Researcher: The target is a DUF1330 domain-containing protein from Pseudomonadota: MAAWLVVTAHLKDREAFMSCGYAQAAADALISYGGTYVVRAPGGTVLEGEGKDGGSIVVSEWPDRAAALAFWNSPEYSSAKVLREGLADITVTLVGT

The starting minibinder is: SMEEVLREIREFLREFQAQWGAVIARQMAEQPGLTPSEARIAVMKTPQGKRMKAAFIRRMAELDRKYDEAEAASQ

Here is the predicted structure of the unmutated complex.
């Protein structure tokens, strides 16, 4: 079984986002809770549907859905999310089992 | 260049996933009965697991900065 968290992010203030510590704190929590990154790719192009070019795609892989949710709901990740408040428009989708 | 930075990111993620997977597999072999999730937790308690996580975070930040530099230069 495997699960994935799929993130699309559009940064509103790139310098603030890169310096606020979110990326490092999120990676720390992600790895500690059993995830790994499989995609980190900025500069997306929308080929079909509603969306905006220039988004960053981040995909993490998890042993199962429960591990991904434990990370998502963790105190560590919740603290990390506060660091990026107001700095990006983010969509997160959980897939898999 | 932008293409070069994106290639470095892809190689970095692939290399870490392979190294991490090998460490986790060794943990499961040494402790039969561990689930993959339990093995990952056990590895994170070891000095090796902690060093690998710290090294990953440092390199990720470095590559993110290289991307920003390459994007600024492409304007």
């Amino acid at each position: 079984m495997a699960a994935w968290l799929v993130v699309t992010a559009h940064l509103k203030d790139r310098e603030a986002f890169m310096s606020c510590g979110y990326a490092q704190a999120a990676a720390d929590a992600l790895i500690s809770y059993g995830g790994t990154y499989v995609v980190r790719a900025p500069g997306g192009t929308v080929l079909e549907g509603e969306g905006k070019d220039g988004g960053s795609i981040v995909v993490s892989e998890w042993p199962d859905r429960a591990a991904a949710l434990a990370f998502w709901n963790s105190p560590e990740y919740s603290s990390a999310k506060v660091l990026r408040e107001g700095l990006a428009d983010i969509t997160v989708t959980l897939v898999g089992t | 260049s932008m293409e070069e930075v994106l290639r470095e990111i892809r190689e970095f993620l692939r290399e870490f996933q392979a190294q991490w997977g090998a460490v986790i597999a060794r943990q499961m072999a040494e402790q039969p009965g561990l689930t993959p999730s339990e093995a990952r937790i056990a590895v994170m308690k070891t000095p090796q697991g902690k060093r690998m996580k710290a090294a990953f975070i440092r390199r990720m930040a470095e590559l993110d900065r290289k991307y920003d530099e390459a994007e600024a230069a492409s304007q």

Modeller: All structures and binding effects here are predicted by computation, not measured in a laboratory.

Researcher: What does the binder swap P36E do?

Modeller: Predicted affinity increases greatly, and this becomes the template, the best design so far. Neither residue at this helix 2 position steadily touches the target. Elsewhere, binder L13 gains target V38, binder W20 trades target I31 for G34 and G35, and binder Q17 loses its hydrogen bond to target T36. The benefit may be indirect.

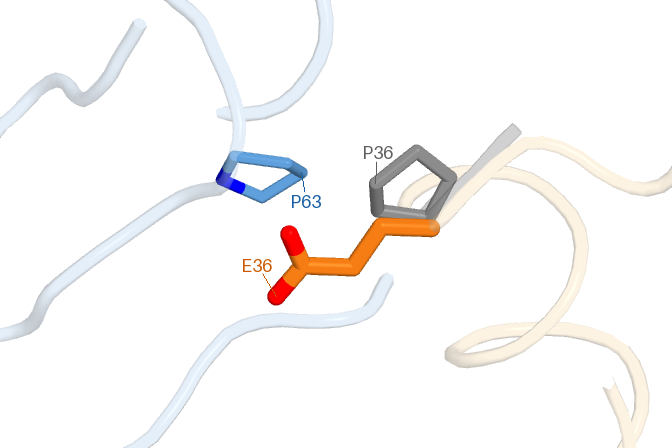
P36E near target P63, with the old side chain gray, the new one orange and target residues blue. These views use one predicted model apiece and draw its polar contacts as dashes; only those that persist from model to model count as bonds in the text.

Researcher: What about L13K with I41Y on that template?

Modeller: Predicted affinity decreases sharply. Binder L13 lay against target strand residues Y37, V38 and V39, and binder I41 against target Y33; now no reliable complex emerges. Burying lysine's charge could be costly, but either swap may be responsible.

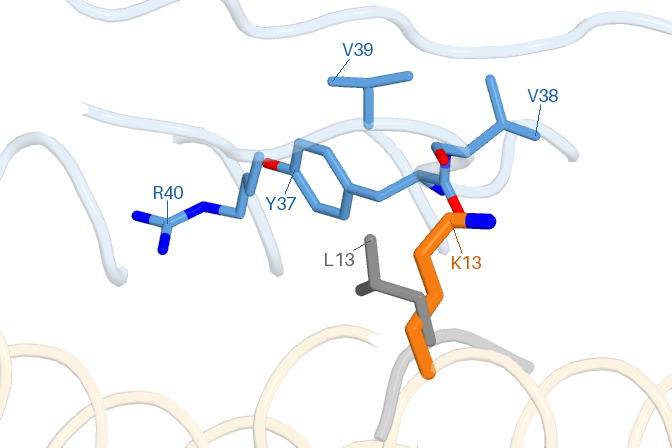
L13K laid onto the earlier pose, by target Y37, V38, V39 and R40.

Researcher: And W20F with M44A?

Modeller: The pair increases predicted affinity, so both enter the template. In helix 1, binder F20 meets target I31, whereas tryptophan covered G34, G35 and T36. Binder A44 keeps methionine's contact with target S32 but gives up I31, and binder E36 now reaches target P63. Phenylalanine against isoleucine is a plausible hydrophobic match, though neither swap is isolated.

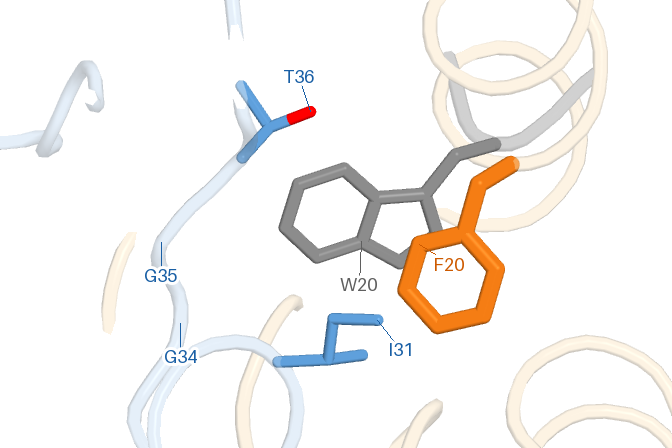
W20F with target I31, G34, G35 and T36.

Researcher: How do I41L and M60L fare together?

Modeller: They bring a large decrease in predicted affinity, with no dependable binding pose. Binder I41 touched target Y33, while M60 in helix 3 fitted against target A23, A27 and R40. Both swaps stay hydrophobic, suggesting that shape matters at one or both sites.

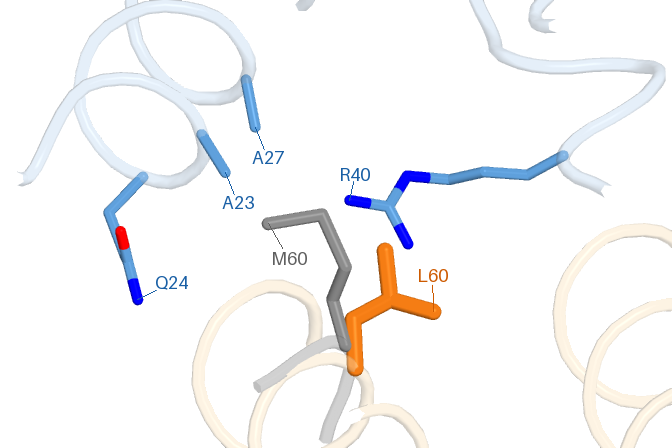
M60L laid onto the earlier pose, by target A23, Q24, A27 and R40.

Researcher: What happens with F16L alone?

Modeller: Predicted affinity decreases. Binder F16 rested on target I31; leucine only grazes T36 and Y37. Binder Q17 gains a hydrogen bond to target Y37's backbone, but binder I9 and L13 lose target R40 and V38, respectively. The ring probably fills this space better.

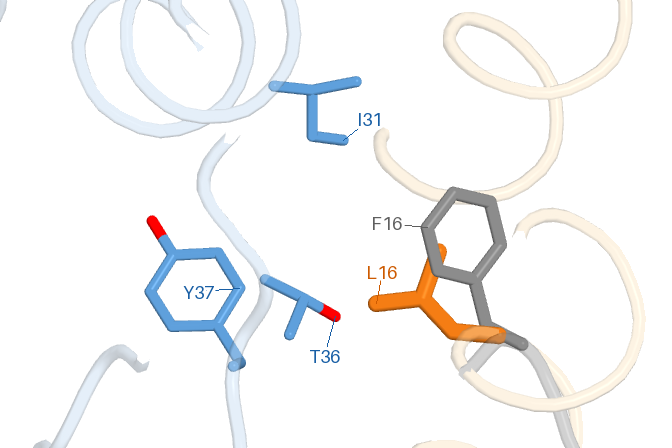
F16L with target I31, T36 and Y37.

Researcher: And L13M?

Modeller: This swap decreases predicted affinity. Binder L13 spanned target Y37 through R40, but methionine keeps only Y37 and R40, and binder I9 loses target R40. Branched leucine seems to cover the strand better.

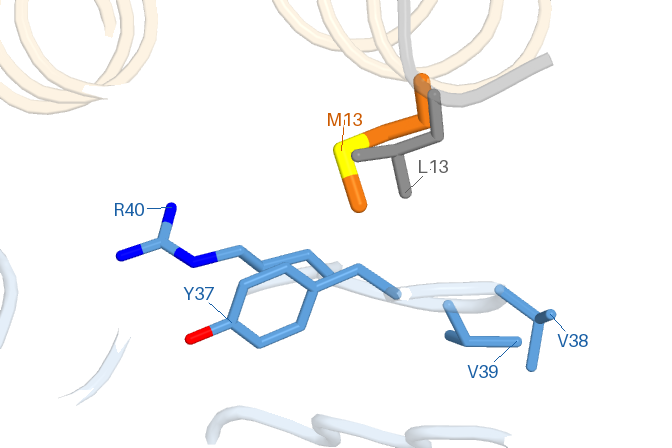
L13M with target Y37, V38, V39 and R40.

Researcher: The next step pairs K53Y with I57H. What follows?

Modeller: A steep decrease in predicted affinity, with the binder's placement uncertain. Binder K53 touched target I31, formed a salt bridge with D28 and hydrogen-bonded to S32; binder I57 covered target Q24, A27 and D28. Losing either the charge or the hydrophobic fit along this target helix could explain it.

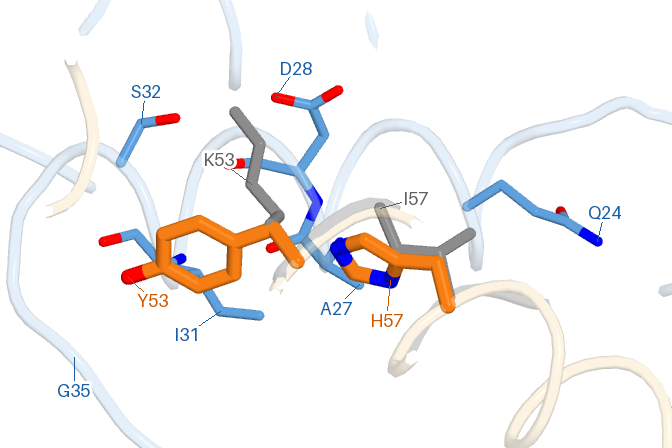
K53Y and I57H laid onto the earlier pose, by target Q24, A27, D28, I31 and S32.

Researcher: What about I9L with D64N?

Modeller: Predicted affinity decreases greatly, and no convincing pose remains. Binder I9 and D64 both met target R40, the aspartate through a salt bridge while also touching target M18. Neutral asparagine cannot keep that charge pairing, though I9L may contribute too.

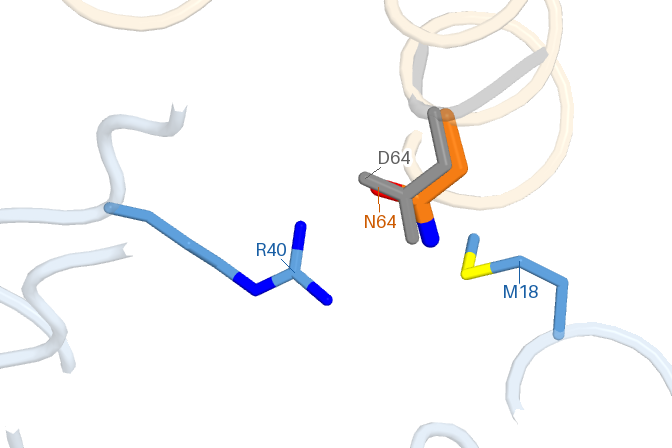
D64N laid onto the earlier pose, by target M18 and R40.

Researcher: How does L13I compare with the template?

Modeller: Its predicted affinity decreases. Isoleucine retains target Y37, V38 and R40 but misses V39, as methionine did. Leucine's particular shape apparently matters beyond its hydrophobicity.

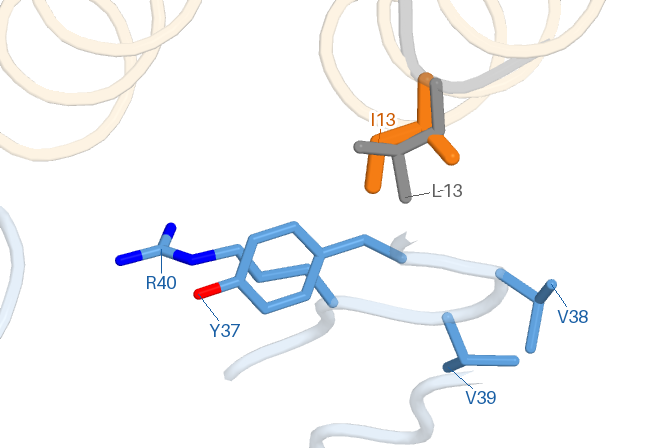
L13I with target Y37, V38, V39 and R40.

Researcher: And I57T?

Modeller: That decreases predicted affinity sharply. Of isoleucine's target partners Q24, A27 and D28, threonine keeps only A27. Being smaller and more polar, it probably covers this helix face poorly.

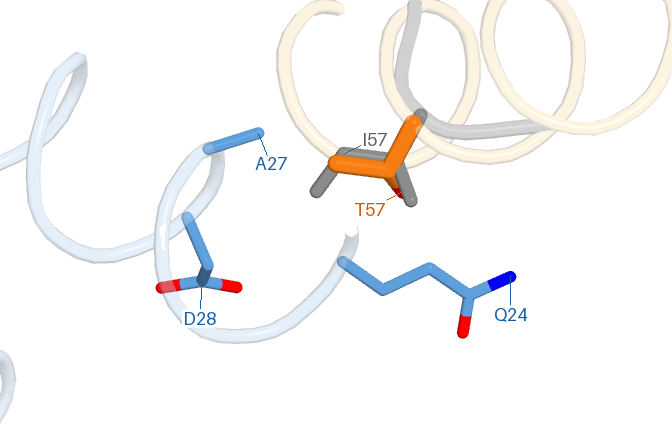
I57T with target Q24, A27 and D28.

Researcher: What comes of E36L with F56Y?

Modeller: A large decrease in predicted affinity. Binder position 36 loses target P63. Binder Y56 keeps phenylalanine's target partners I31 and Y37 and adds A27, but binder I9, I57 and M60 lose target R40, A27 and A23, respectively. The added hydroxyl may disturb neighbouring packing, although the swaps' effects cannot be separated.

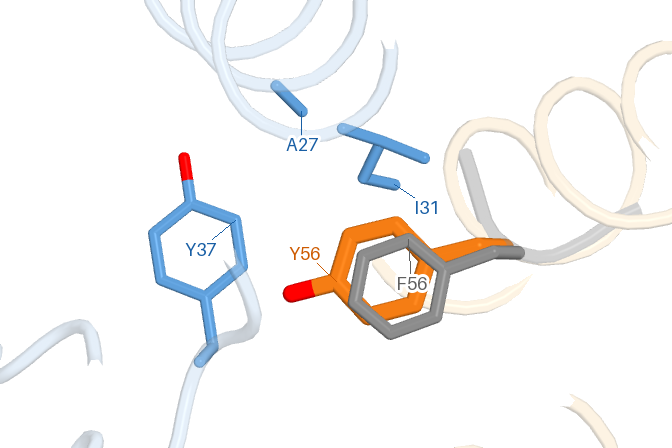
F56Y with target A27, I31 and Y37.

Researcher: And I41N with K53W?

Modeller: Predicted affinity decreases steeply, leaving no trustworthy pose. Asparagine puts a polar group where binder I41 met target Y33, and bulky tryptophan cannot reproduce binder K53's salt bridge to target D28. Either could account for it.

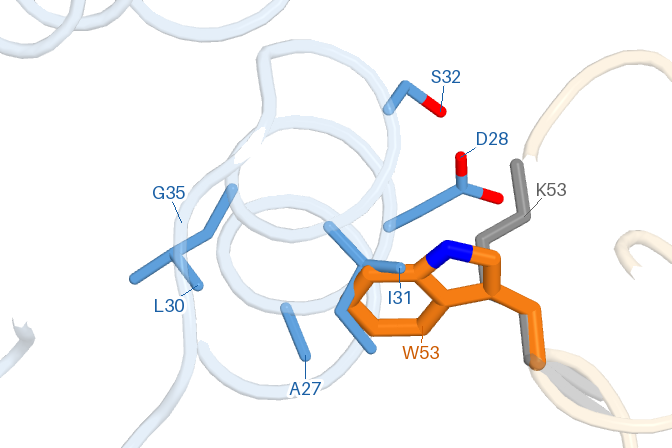
K53W laid onto the earlier pose, by target A27, D28, I31 and S32.

Researcher: What does D64Q do by itself?

Modeller: It greatly decreases predicted affinity, and the binder cannot be placed reliably. Aspartate touched target M18 and paired with target R40; glutamine is longer and neutral. Together with the step containing D64N, this suggests the charge matters.

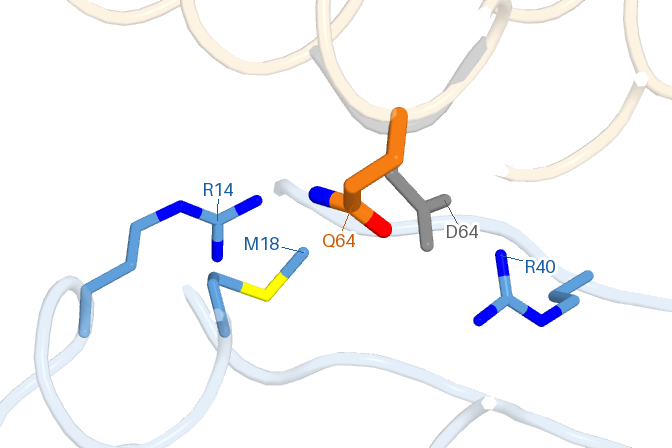
D64Q laid onto the earlier pose, by target R14, M18 and R40.

Researcher: How about S37I with D64Y?

Modeller: Predicted affinity shows a large decrease, with no credible complex. Binder S37 sat against target P63, where isoleucine adds bulk. Tyrosine removes the charge facing target R40, which fits the other position 64 results without clearing S37I.

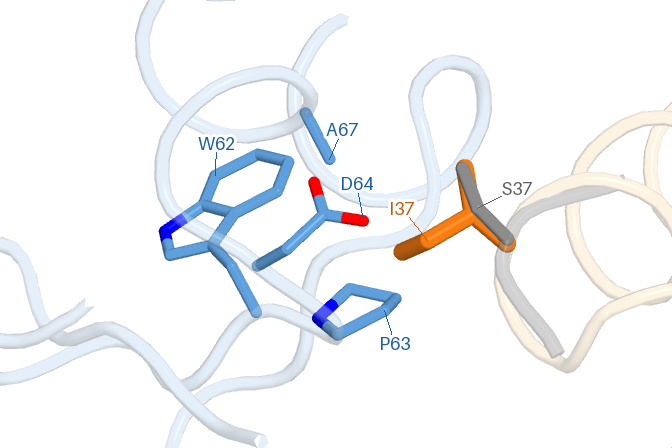
S37I laid onto the earlier pose, by target W62, P63, D64 and A67.

Researcher: And the binder's own R40Y, with A44M?

Modeller: Together they decrease predicted affinity sharply, leaving the pose unresolved. Binder R40 lay against target G34 and P63, and binder A44 against target S32. Earlier templates accommodated M44, so R40Y is the likelier cause, though it is not isolated.

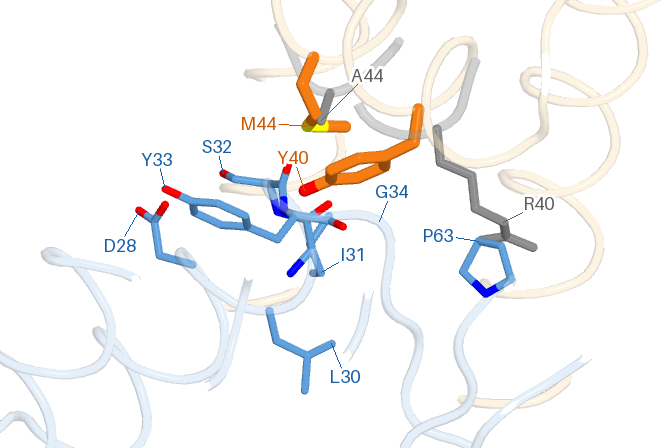
R40Y and A44M laid onto the earlier pose, by target I31, S32, G34 and P63.

Researcher: What about Q17N with D68F?

Modeller: Predicted affinity increases, and both swaps join the template. Binder N17 still touches target T36 but hydrogen-bonds to Y37's backbone instead of E61. Binder F68 lies against target R14, replacing a salt bridge. Binder R40 gains a hydrogen bond to target T36 and binder R65 a salt bridge to target E15, while binder L13 loses target V38. The shorter amide may suit the strand, and rings can pack well against arginine, but the credit cannot be divided.

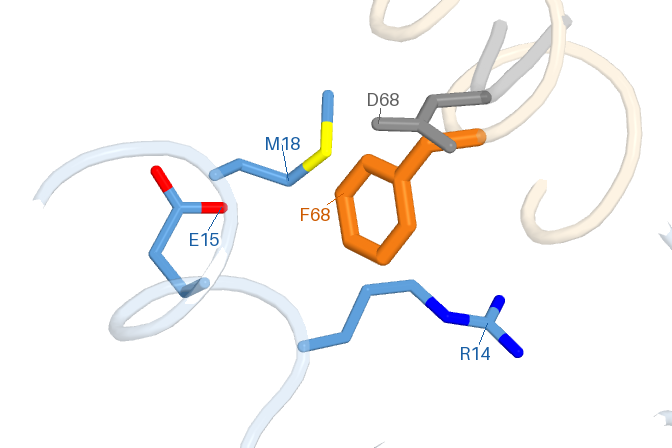
D68F with target R14, E15 and M18.

Researcher: And I57R with Y67N?

Modeller: Here predicted affinity decreases. Binder R57 keeps target Q24 and forms a salt bridge with D28, but loses A27. Binder N67 still touches target P42, as tyrosine did. Binder F56 gains target A27, while binder M60 loses both A23 and A27. The new charge pair may not repay the lost packing, and Y67N could also cost something.

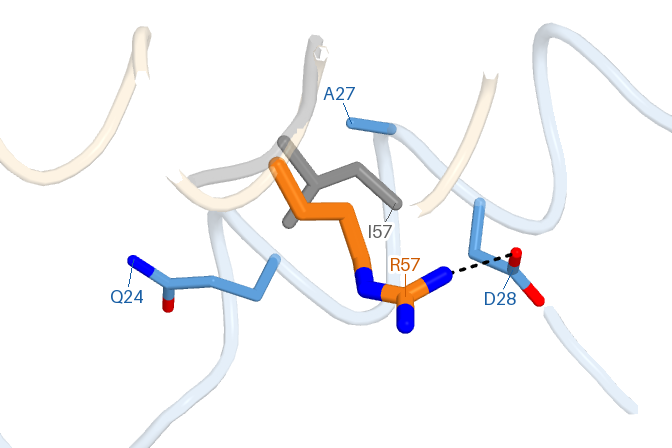
I57R with target Q24, A27 and D28.

Researcher: Which design is best overall?

Modeller: The one carrying Q17N, W20F, P36E, M44A and D68F, whose predicted affinity is far above the start's: SMEEVLREIREFLREFNAQFGAVIARQMAEQPGLTESEARIAVAKTPQGKRMKAAFIRRMAELDRKYFEAEAASQ

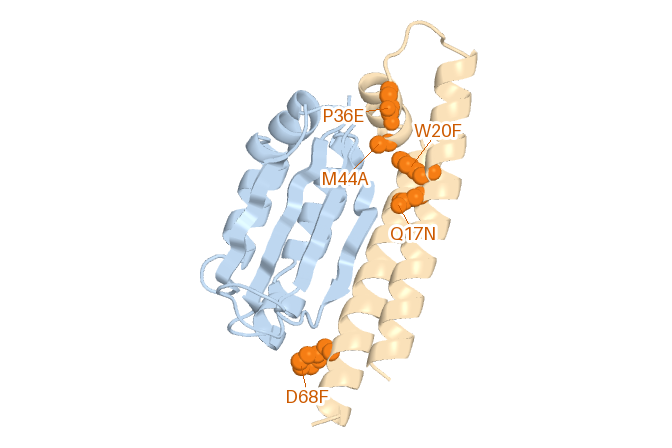
The final complex, with the target pale blue, the binder pale orange and side chains differing from the start as orange spheres.

Researcher: What does this target want from a binder?

Modeller: The predictions favor a closely fitted hydrophobic centre. Single swaps support binder L13 on the target's Y37 to R40 strand, aromatic F16 on target I31, and I57 against target Q24, A27 and D28. They also support acidic binder D64 opposite target R40.

Paired swaps give less certain support for binder F20, F56 and M60 in that centre, hydrophobic I41 on target Y33, positive K53 by target D28, the short amide N17 at target Y37's backbone, and aromatic F68 on target R14. Glutamate is favored over proline at binder position 36, for reasons the contacts leave unclear.

On the binder, the predictions argue against reshaping L13, shrinking F16 or I57, and neutralizing D64 or, more tentatively, K53. Even chemically similar replacements can lose the fit.